Side-chain swaps in an antibody Fv against a Sulfitobacter marinus DUF1127 protein

The target, a DUF1127 domain-containing protein from Sulfitobacter marinus: MAYLNATTAPSLADRFNAVMSMIATRRKQARVYRATFNELSSLSNRELADLGMSRSQIRSIALETGRNAA

The starting antibody Fv: VH: QVQLVQSGGGVVQPRRSLRLSCAASGFTFSFYAMHWVRQAPGKGLEWVAVISLDGSRKYYADSVKGRFTVSRDNSKNTLYLQMNSLRAEDTSVYYCARLVLNIVDGRLTSLSFDTWGQGTLVTVSS VL: QPVLTQPPSASGSPGQRVTISCSGSSSNIAGVYINWYQQLPGTAPKLLIYSNNNRPSGVPDRFSGSKSGTSASLAISGLQSEDEAVYYCAANDGKRIIVTVFGGGTKLTVL

Structure prediction before any mutation:
């Protein structure tokens, strides 16, 4: 006998909570994306240069920031 | 997942040079400004250098200006610190750190270090 | 450049609440956001609080930050032995926002 591990299927409540957690995470990521994009877009070219970025990078950086929001 | 792994360091004599490396993984390295922060034995944290996303802007603490050069190779996901003309007071643990933007309530509020390397000891024996 | 001043040490017993202060040398931290880092013995620092009072994911809610005028505070409630560490406040430089200034650090001892 190799080993005895019992895997328990998640309950209906466990599956529901997992879905709600995923939805909440995606909503937070969308909020972070929008907030980041809007704030960086409102900065002047000088302010962006002080951060070391160009205006053409704003969308990519905002998407990255949103993806990293957990 | 997000990880900074440092290498280099060691014991060197005064006026010699050393290069530290900091290898990044688990994130898009070219989207983040990077820092070097050092800590002398028994002392606090001291900011040393920062380099912008594309390497176009570099700033140094007065204590190292003219002797240290920060650089990055975004194709290799690696940050470097070239330390020339080393002095006894440069003896420290050197950390690399990733700088992130903090957006709170739709505003850029601060930048902070959310990920640090493990630290590399540099000892300059006089 | 702002100068951030912290007491060199603080202490508390398990279960107590302890606060660590961070003050500017003039009015230089009024309107400036403060970040806090925890450095456990022999380890790299870790971000604990950002932008005065925000906790990153994974930081327990017994850690909290606040700022009033020229002073910021880190509060630790329900003090535990693993909270023994050095705590640093930090701020971004007013002229070059990607530059960071650290306070001197506060060594917290859990009695």
């Amino acid at each position: 006998m190799a080993y005895l591990n019992a895997t328990t299927a998640p309950s209906l409540a466990d599956r529901f909570n997992a879905v709600m957690s995923m939805i909440a995470t995606r909503r937070k990521q969308a909020r972070v994306y929008r907030a980041t994009f809007n704030e960086l877009s409102s900065l002047s070219n000088r302010e962006l240069a002080d951060l070391g970025m160009s205006r053409s990078q704003i969308r990519s950086i905002a998407l990255e920031t949103g993806r990293n929001a957990a | 997942q997000v990880q900074l792994v440092q290498s280099g360091g060691g014991v060197v004599q005064p006026r010699r040079s050393l290069r530290l490396s900091c290898a990044a993984s688990g994130f898009t390295f070219s989207f983040y400004a990077m820092h070097w922060v050092r800590q002398a034995p028994g002392k606090g944290l001291e900011w040393v250098a920062v380099i912008s996303l594309d390497g176009s802007r570099k700033y140094y603490a007065d204590s190292v200006k003219g002797r240290f050069t920060v650089s990055r190779d975004n194709s290799k996901n690696t940050l470097y610190l070239q330390m020339n003309s080393l002095r006894a007071e440069d003896t420290s643990v050197y950390y690399c750190a990733r700088l992130v933007l903090n957006i709170v309530d739709g505003r850029l509020t601060s930048l902070s270090f959310d990920t640090w390397g493990q630290g590399t000891l540099v000892t300059v024996s006089s | 450049q702002p100068v951030l001043t912290q007491p060199p040490s603080a202490s508390g017993s398990p279960g107590q609440r302890v606060t660590i202060s961070c003050s500017g040398s003039s009015s230089n931290i009024a309107g400036v956001y403060i970040n806090w880092y925890q450095q456990l013995p022999g380890t790299a620092p870790k971000l604990l609080i950002y932008s005065n009072n925000n906790r990153p994911s994974g930081v327990p809610d017994r850690f909290s930050g606040s700022k009033s005028g020229t002073s910021a505070s880190l509060a630790i409630s329900g003090l535990q032995s693993e909270d023994e560490a050095v705590y640093y406040c930090a701020a971004n430089d007013g002229k070059r926002i990607i530059v960071t200034v650290f306070g001197g650090g506060t060594k917290l001892t859990v009695l």

The site was mostly helical, with a nonpolar middle around Leu40, Leu51 and the loop residues Gly52 and Met53, and acidic groups at Glu39, Asp50 and Glu64. Here, H: and L: mark the antibody's heavy and light chains, unprefixed residues belong to the target, and numbering runs sequentially along each chain. Every structure and change in binding was computed, not measured.

At the start, CDR-H1 set H:Phe31 against Ser60, Ile61 and Glu64, while H:Tyr32 hydrogen-bonded to Glu64 and Asn68. CDR-H2 lay over Ala49, Gly52 and Met53. CDR-H3 reached Ala35, Glu39, Leu40 and Leu51, and CDR-L3 also rested on Leu51. Each mutant was built on, and compared with, the best design so far, called the baseline.

H:Ile103Val made no appreciable difference to predicted complex formation. This CDR-H3 isoleucine had rested on Ala35 and Glu39, and the shorter valine met Ala35 and Thr36 instead. Nearby, Ile61 traded H:Phe31 for H:Leu53 as a partner. The exchanges apparently balanced, and the baseline stayed.

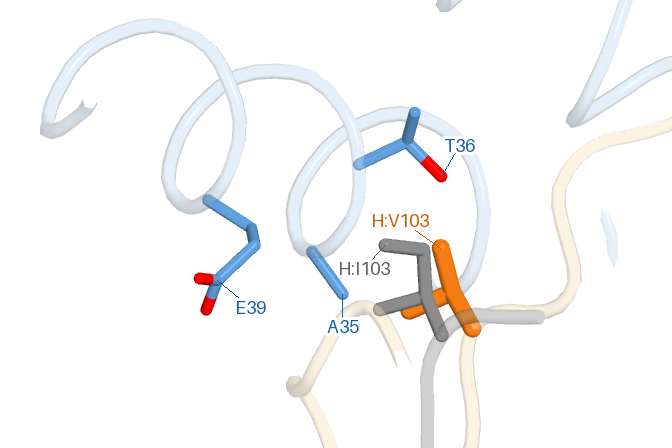
H:Ile103Val beside Ala35, Thr36 and Glu39, with the old side chain gray, the new one orange and target residues blue. Dashes in these pictures mark polar contacts in a single prediction; the discussion ignores those that don't recur across predictions.

When H:Asp54Arg and H:Ile103Tyr were made together, predicted binding went down sharply. The CDR-H2 aspartate had only grazed Gly52, and the isoleucine had lain against the helix bearing Ala35. The mutant could not be placed reliably on the target, so its contacts offered no explanation. Either the charge reversal or the bulky ring could have been responsible.

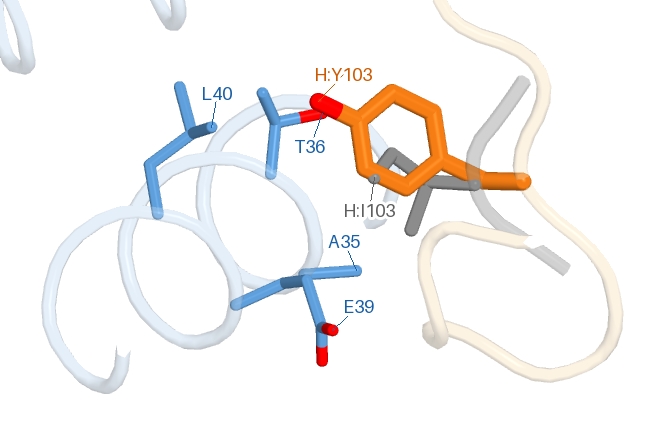
H:Ile103Tyr with Ala35, Thr36, Glu39 and Leu40.

For the H:Ile103Leu variant, modelled binding persisted about unchanged. Leucine kept Ala35 and Glu39 and also reached Thr36. With valine and leucine both tolerated, the exact shape of an aliphatic side chain seemed to matter little here. The swap was not kept.

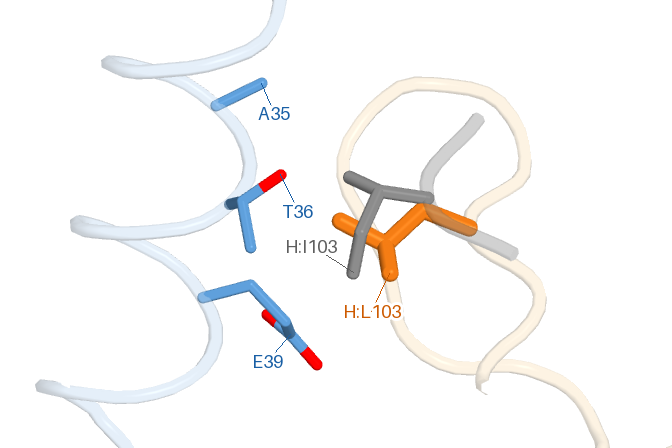
H:Ile103Leu with Ala35, Thr36 and Glu39.

With H:Leu53Val and H:Leu101Gln, the binder was predicted to hold the target less firmly. H:Leu53 in CDR-H2 had covered Gly52 and Met53, and H:Leu101 in CDR-H3 had leaned on Leu40. No dependable complex emerged. A polar amide would be a poor partner for Leu40, although this pair could not separate the two swaps.

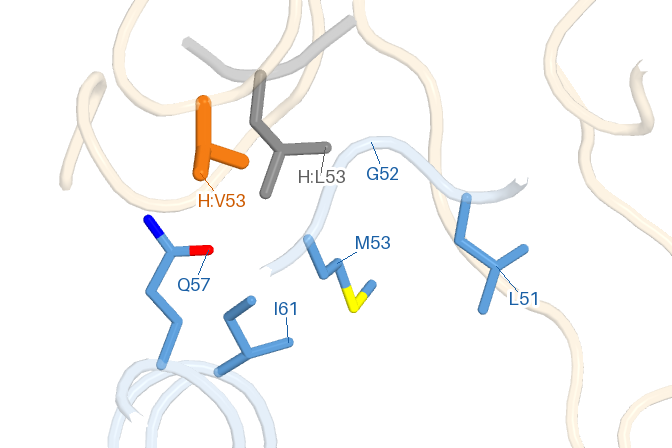
H:Leu53Val with Leu51, Gly52, Met53, Gln57 and Ile61.

Predicted binding under H:Leu101Asn, H:Leu108Trp and H:Leu111Ile was severely impaired. These CDR-H3 leucines had covered Leu40 and Leu51, and the backbone of H:Leu108 had hydrogen-bonded to Glu39. The mutant's position on the target was uncertain. Changing polarity, bulk and branching at once may have spoiled the loop's fit to the nonpolar patch.

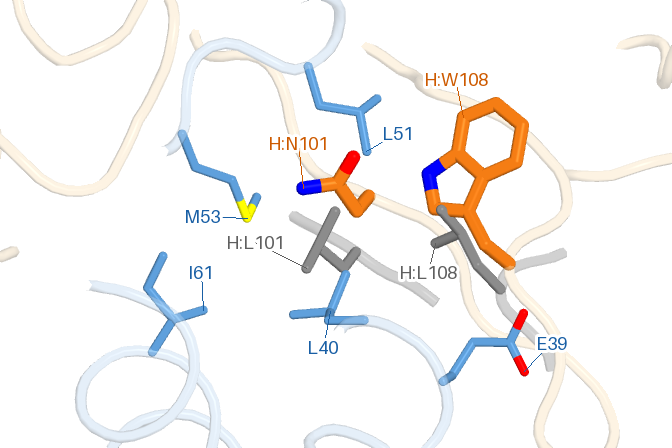
H:Leu108Trp and H:Leu101Asn with Glu39, Leu40, Leu51, Met53 and Ile61.

H:Ile103Val with H:Leu111Val brought a loss in predicted complex formation. H:Val103 again met Ala35 and Thr36, but H:Val111 no longer reached Leu51, and the backbone hydrogen bond from H:Leu108 to Glu39 disappeared. Because H:Ile103Val alone had been neutral, the shortening of H:Leu111 was the likelier cause.

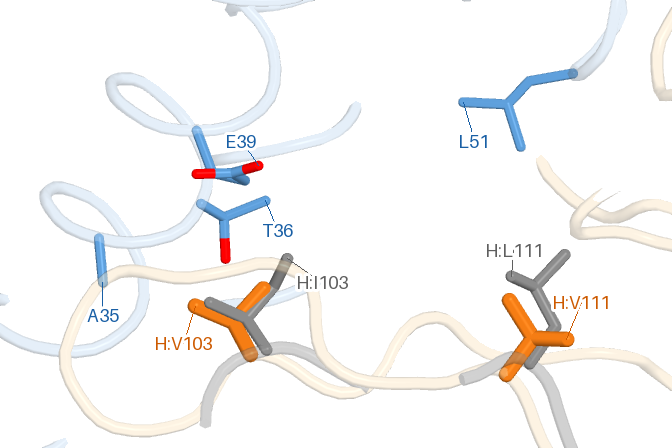
H:Ile103Val and H:Leu111Val with Ala35, Thr36, Glu39 and Leu51.

On making H:Phe27Tyr, H:Leu101Ser and H:Leu111Ala, computed binding fell steeply. The CDR-H1 phenylalanine had only brushed Glu64, whereas the leucines had bordered Leu40 and Leu51. The model found no convincing arrangement. Serine and alanine offer far less nonpolar surface than leucine, a plausible reason for the drop.

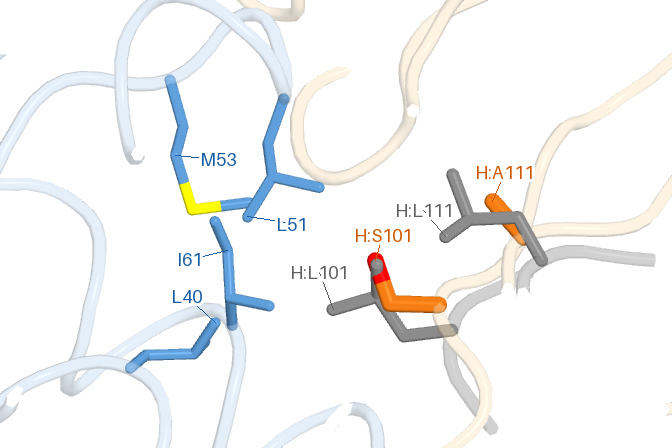
H:Leu101Ser and H:Leu111Ala with Leu40, Leu51, Met53 and Ile61.

For the variant with H:Thr28Asn and H:Leu53Val, predicted binding improved. The CDR-H1 threonine had scarcely met Glu64, but asparagine lay against it and hydrogen-bonded through both backbone and side chain, as suits an amide facing a carboxylate. H:Val53 gave up leucine's close fit to Gly52 and Met53, merely skimming Gly52 and Gln57. The contacts pointed toward the asparagine, though neither swap was tested alone. Both entered the baseline.

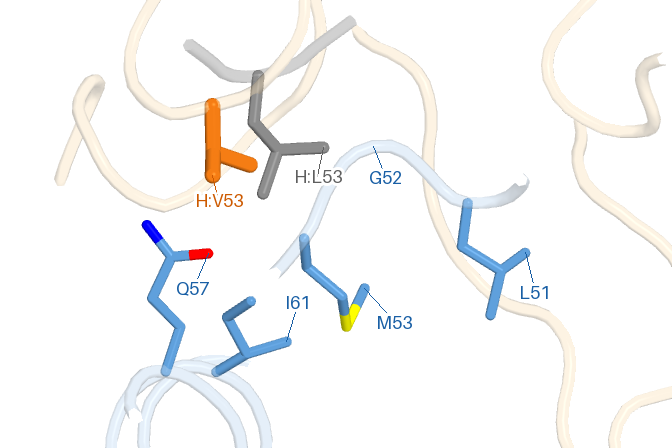
H:Leu53Val with Leu51, Gly52, Met53, Gln57 and Ile61.

With H:Leu101Asp, the binder was expected to hold the target far less firmly. In this baseline the leucine touched both Leu40 and Met53, and with aspartate no trustworthy complex formed in the model. This single swap isolated the position. Burying a charge against nonpolar side chains is costly, and the earlier mutants carrying glutamine, asparagine or serine here also fit a need for a hydrophobic residue.

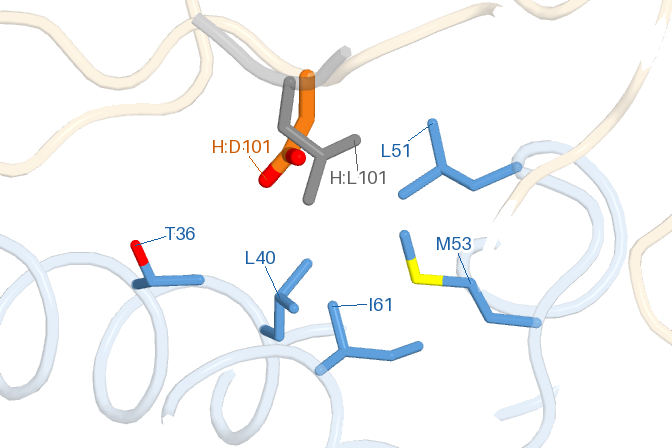
H:Leu101Asp with Thr36, Leu40, Leu51, Met53 and Ile61.

Modelled binding under H:Val53Pro, L:Gly31Ser and L:Ile98Ala was roughly preserved. Proline still grazed Gly52, and position L:31 made no lasting contact either way. L:Ala98 lost isoleucine's hold on Leu51, but CDR-L3 engaged Asp50: L:Lys95 lay against it, and L:Arg96 and L:Ile97 made backbone hydrogen bonds to its backbone. These may have offset the loss. The baseline was unchanged.

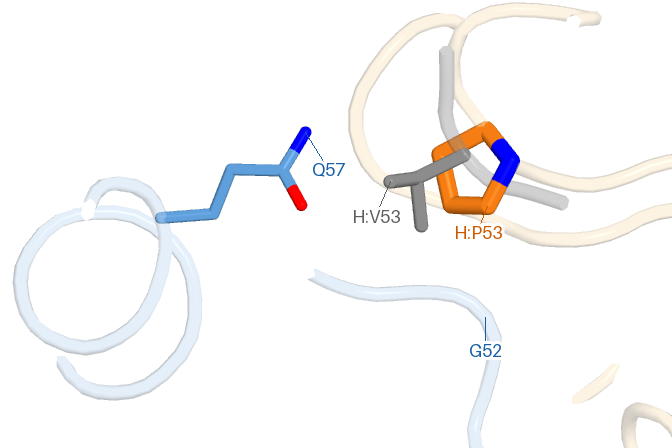
H:Val53Pro with Gly52 and Gln57.

H:Arg57Gln had little consequence for predicted complex formation. The CDR-H2 arginine had rested on Ala49, and glutamine hydrogen-bonded to that residue's backbone instead. A positive charge therefore seemed unnecessary here, but with nothing gained, arginine stayed.

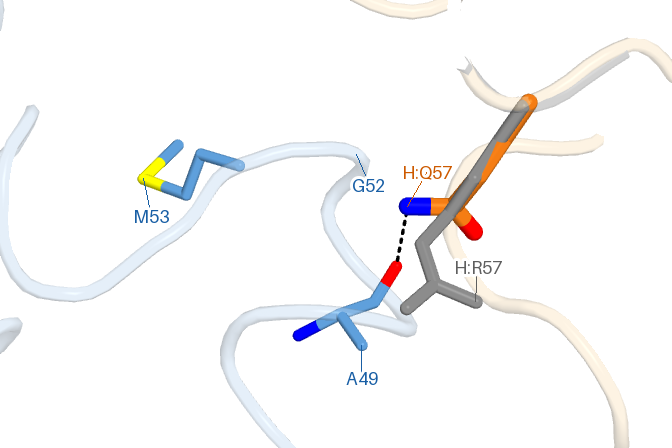
H:Arg57Gln with Ala49, Gly52 and Met53.

Once H:Arg57Leu, H:Leu108Arg and L:Lys95Tyr were introduced, predicted binding dropped a long way. The original residues had touched Ala49, Glu39 with Leu51, and, faintly, Asp50. The mutant's placement was too uncertain to read. Arginine at H:108 might seem a match for Glu39, but it would also bring charge next to Leu51. No single swap could be blamed.

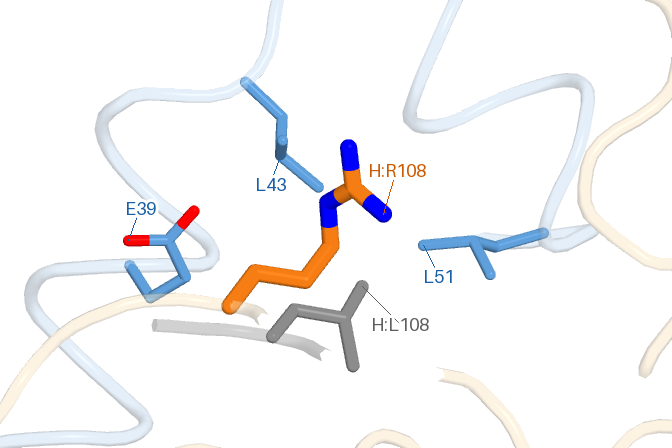
H:Leu108Arg with Glu39, Leu43 and Leu51.

For the variant with H:Phe31Glu, H:Tyr32Gly and H:Val53Tyr, modelled binding deteriorated greatly. The binder shifted and found new partners: H:Glu31 hydrogen-bonded to Gln57 and Ser60, H:Tyr53 spread over Gly52, Met53, Ser54 and Gln57, and H:Arg57 formed a salt bridge with Asp50. However, the aromatic contacts with Ile61, Glu64 and Asn68 were gone, as were the side-chain contacts of H:Asn28 with Glu64. The new interactions apparently could not replace the CDR-H1 grip on that helix.

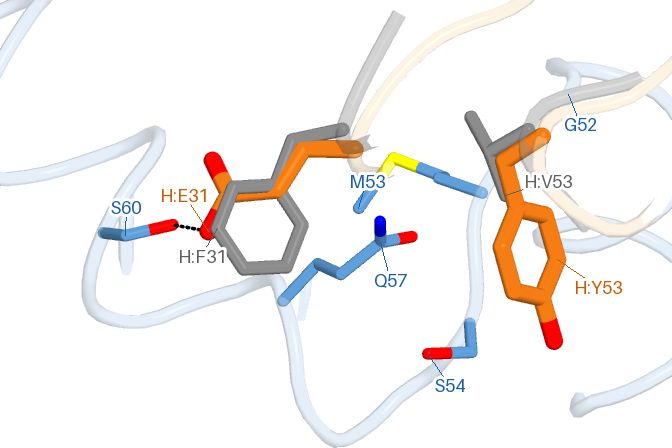
H:Phe31Glu and H:Val53Tyr with Gly52, Met53, Ser54, Gln57 and Ser60, the old binder laid onto the new pose.

With H:Ser110Thr, L:Ile97Ser and L:Thr100Val, the binder was predicted to hold the target more firmly. Positions H:110 and L:100 had no persistent target contact before or after, and L:Ser97 only brushed Asp50 and Leu51, where isoleucine had sat snugly. H:Ile103 also left Ala35 and Glu39, and H:Leu108 left Leu51. In return, backbone-to-backbone hydrogen bonds joined H:Val53 to Gly52 and L:Ile98 to Asp50. The loops may have settled differently, but the contacts did not single out a cause. All three swaps joined the baseline.

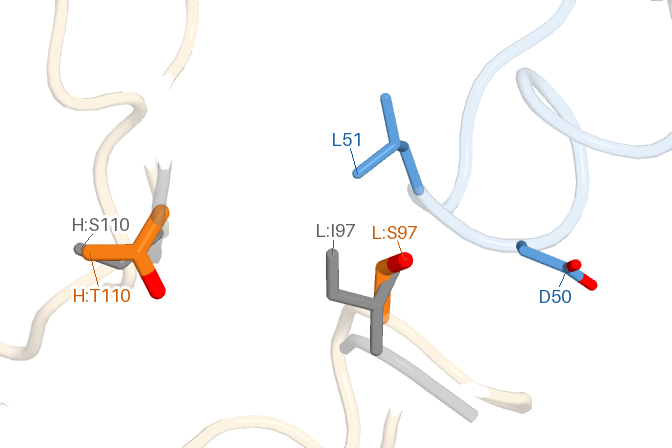
L:Ile97Ser and H:Ser110Thr with Asp50 and Leu51.

Predicted binding under H:Ala33Val was improved. The CDR-H1 alanine had made no sustained contact, whereas valine reached Gly52. Glycine leaves its backbone exposed, and the slightly larger nonpolar group probably filled the space beside it. This swap, tested alone, was kept.

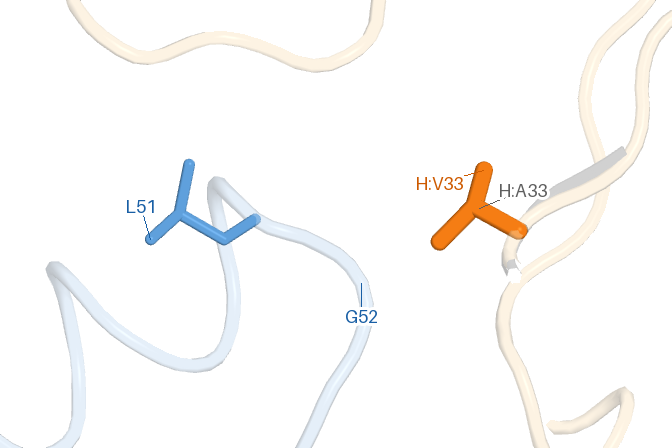
H:Ala33Val with Leu51 and Gly52.

The best design overall carried H:Thr28Asn, H:Ala33Val, H:Leu53Val, H:Ser110Thr, L:Ile97Ser and L:Thr100Val. It was predicted to bind far better than the start, with a confidently modelled interface in which the unchanged H:Arg107 also formed a salt bridge with Glu39.

Its sequence: VH: QVQLVQSGGGVVQPRRSLRLSCAASGFNFSFYVMHWVRQAPGKGLEWVAVISVDGSRKYYADSVKGRFTVSRDNSKNTLYLQMNSLRAEDTSVYYCARLVLNIVDGRLTTLSFDTWGQGTLVTVSS VL: QPVLTQPPSASGSPGQRVTISCSGSSSNIAGVYINWYQQLPGTAPKLLIYSNNNRPSGVPDRFSGSKSGTSASLAISGLQSEDEAVYYCAANDGKRSIVVVFGGGTKLTVL

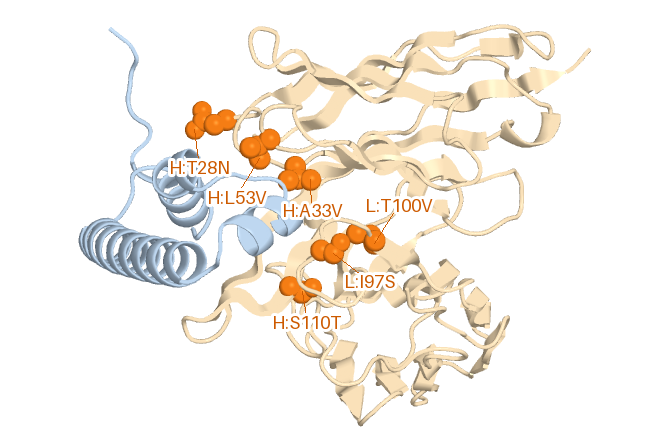
The whole final complex, with the target pale blue, the binder pale orange and the side chains that differ from the start as orange spheres.

The predictions favored a nonpolar center with hydrogen bonds around it. Leucine suited H:101 against Leu40 and Met53, H:111 against Leu51, and H:108, whose backbone bonded to Glu39. Valine at H:33 suited Gly52. The helix bearing Glu64 was best served by H:Asn28 with the aromatic H:Phe31 and H:Tyr32, and backbone pairing with Asp50 and Gly52 accompanied a gain. Position H:103 accepted isoleucine, leucine or valine, and H:57 accepted arginine or glutamine. The predictions argued most directly against a charge at H:101. From combined swaps, they also discouraged polar residues there, shortening H:111, placing a bulky or charged residue at H:108, and giving up the CDR-H1 aromatics.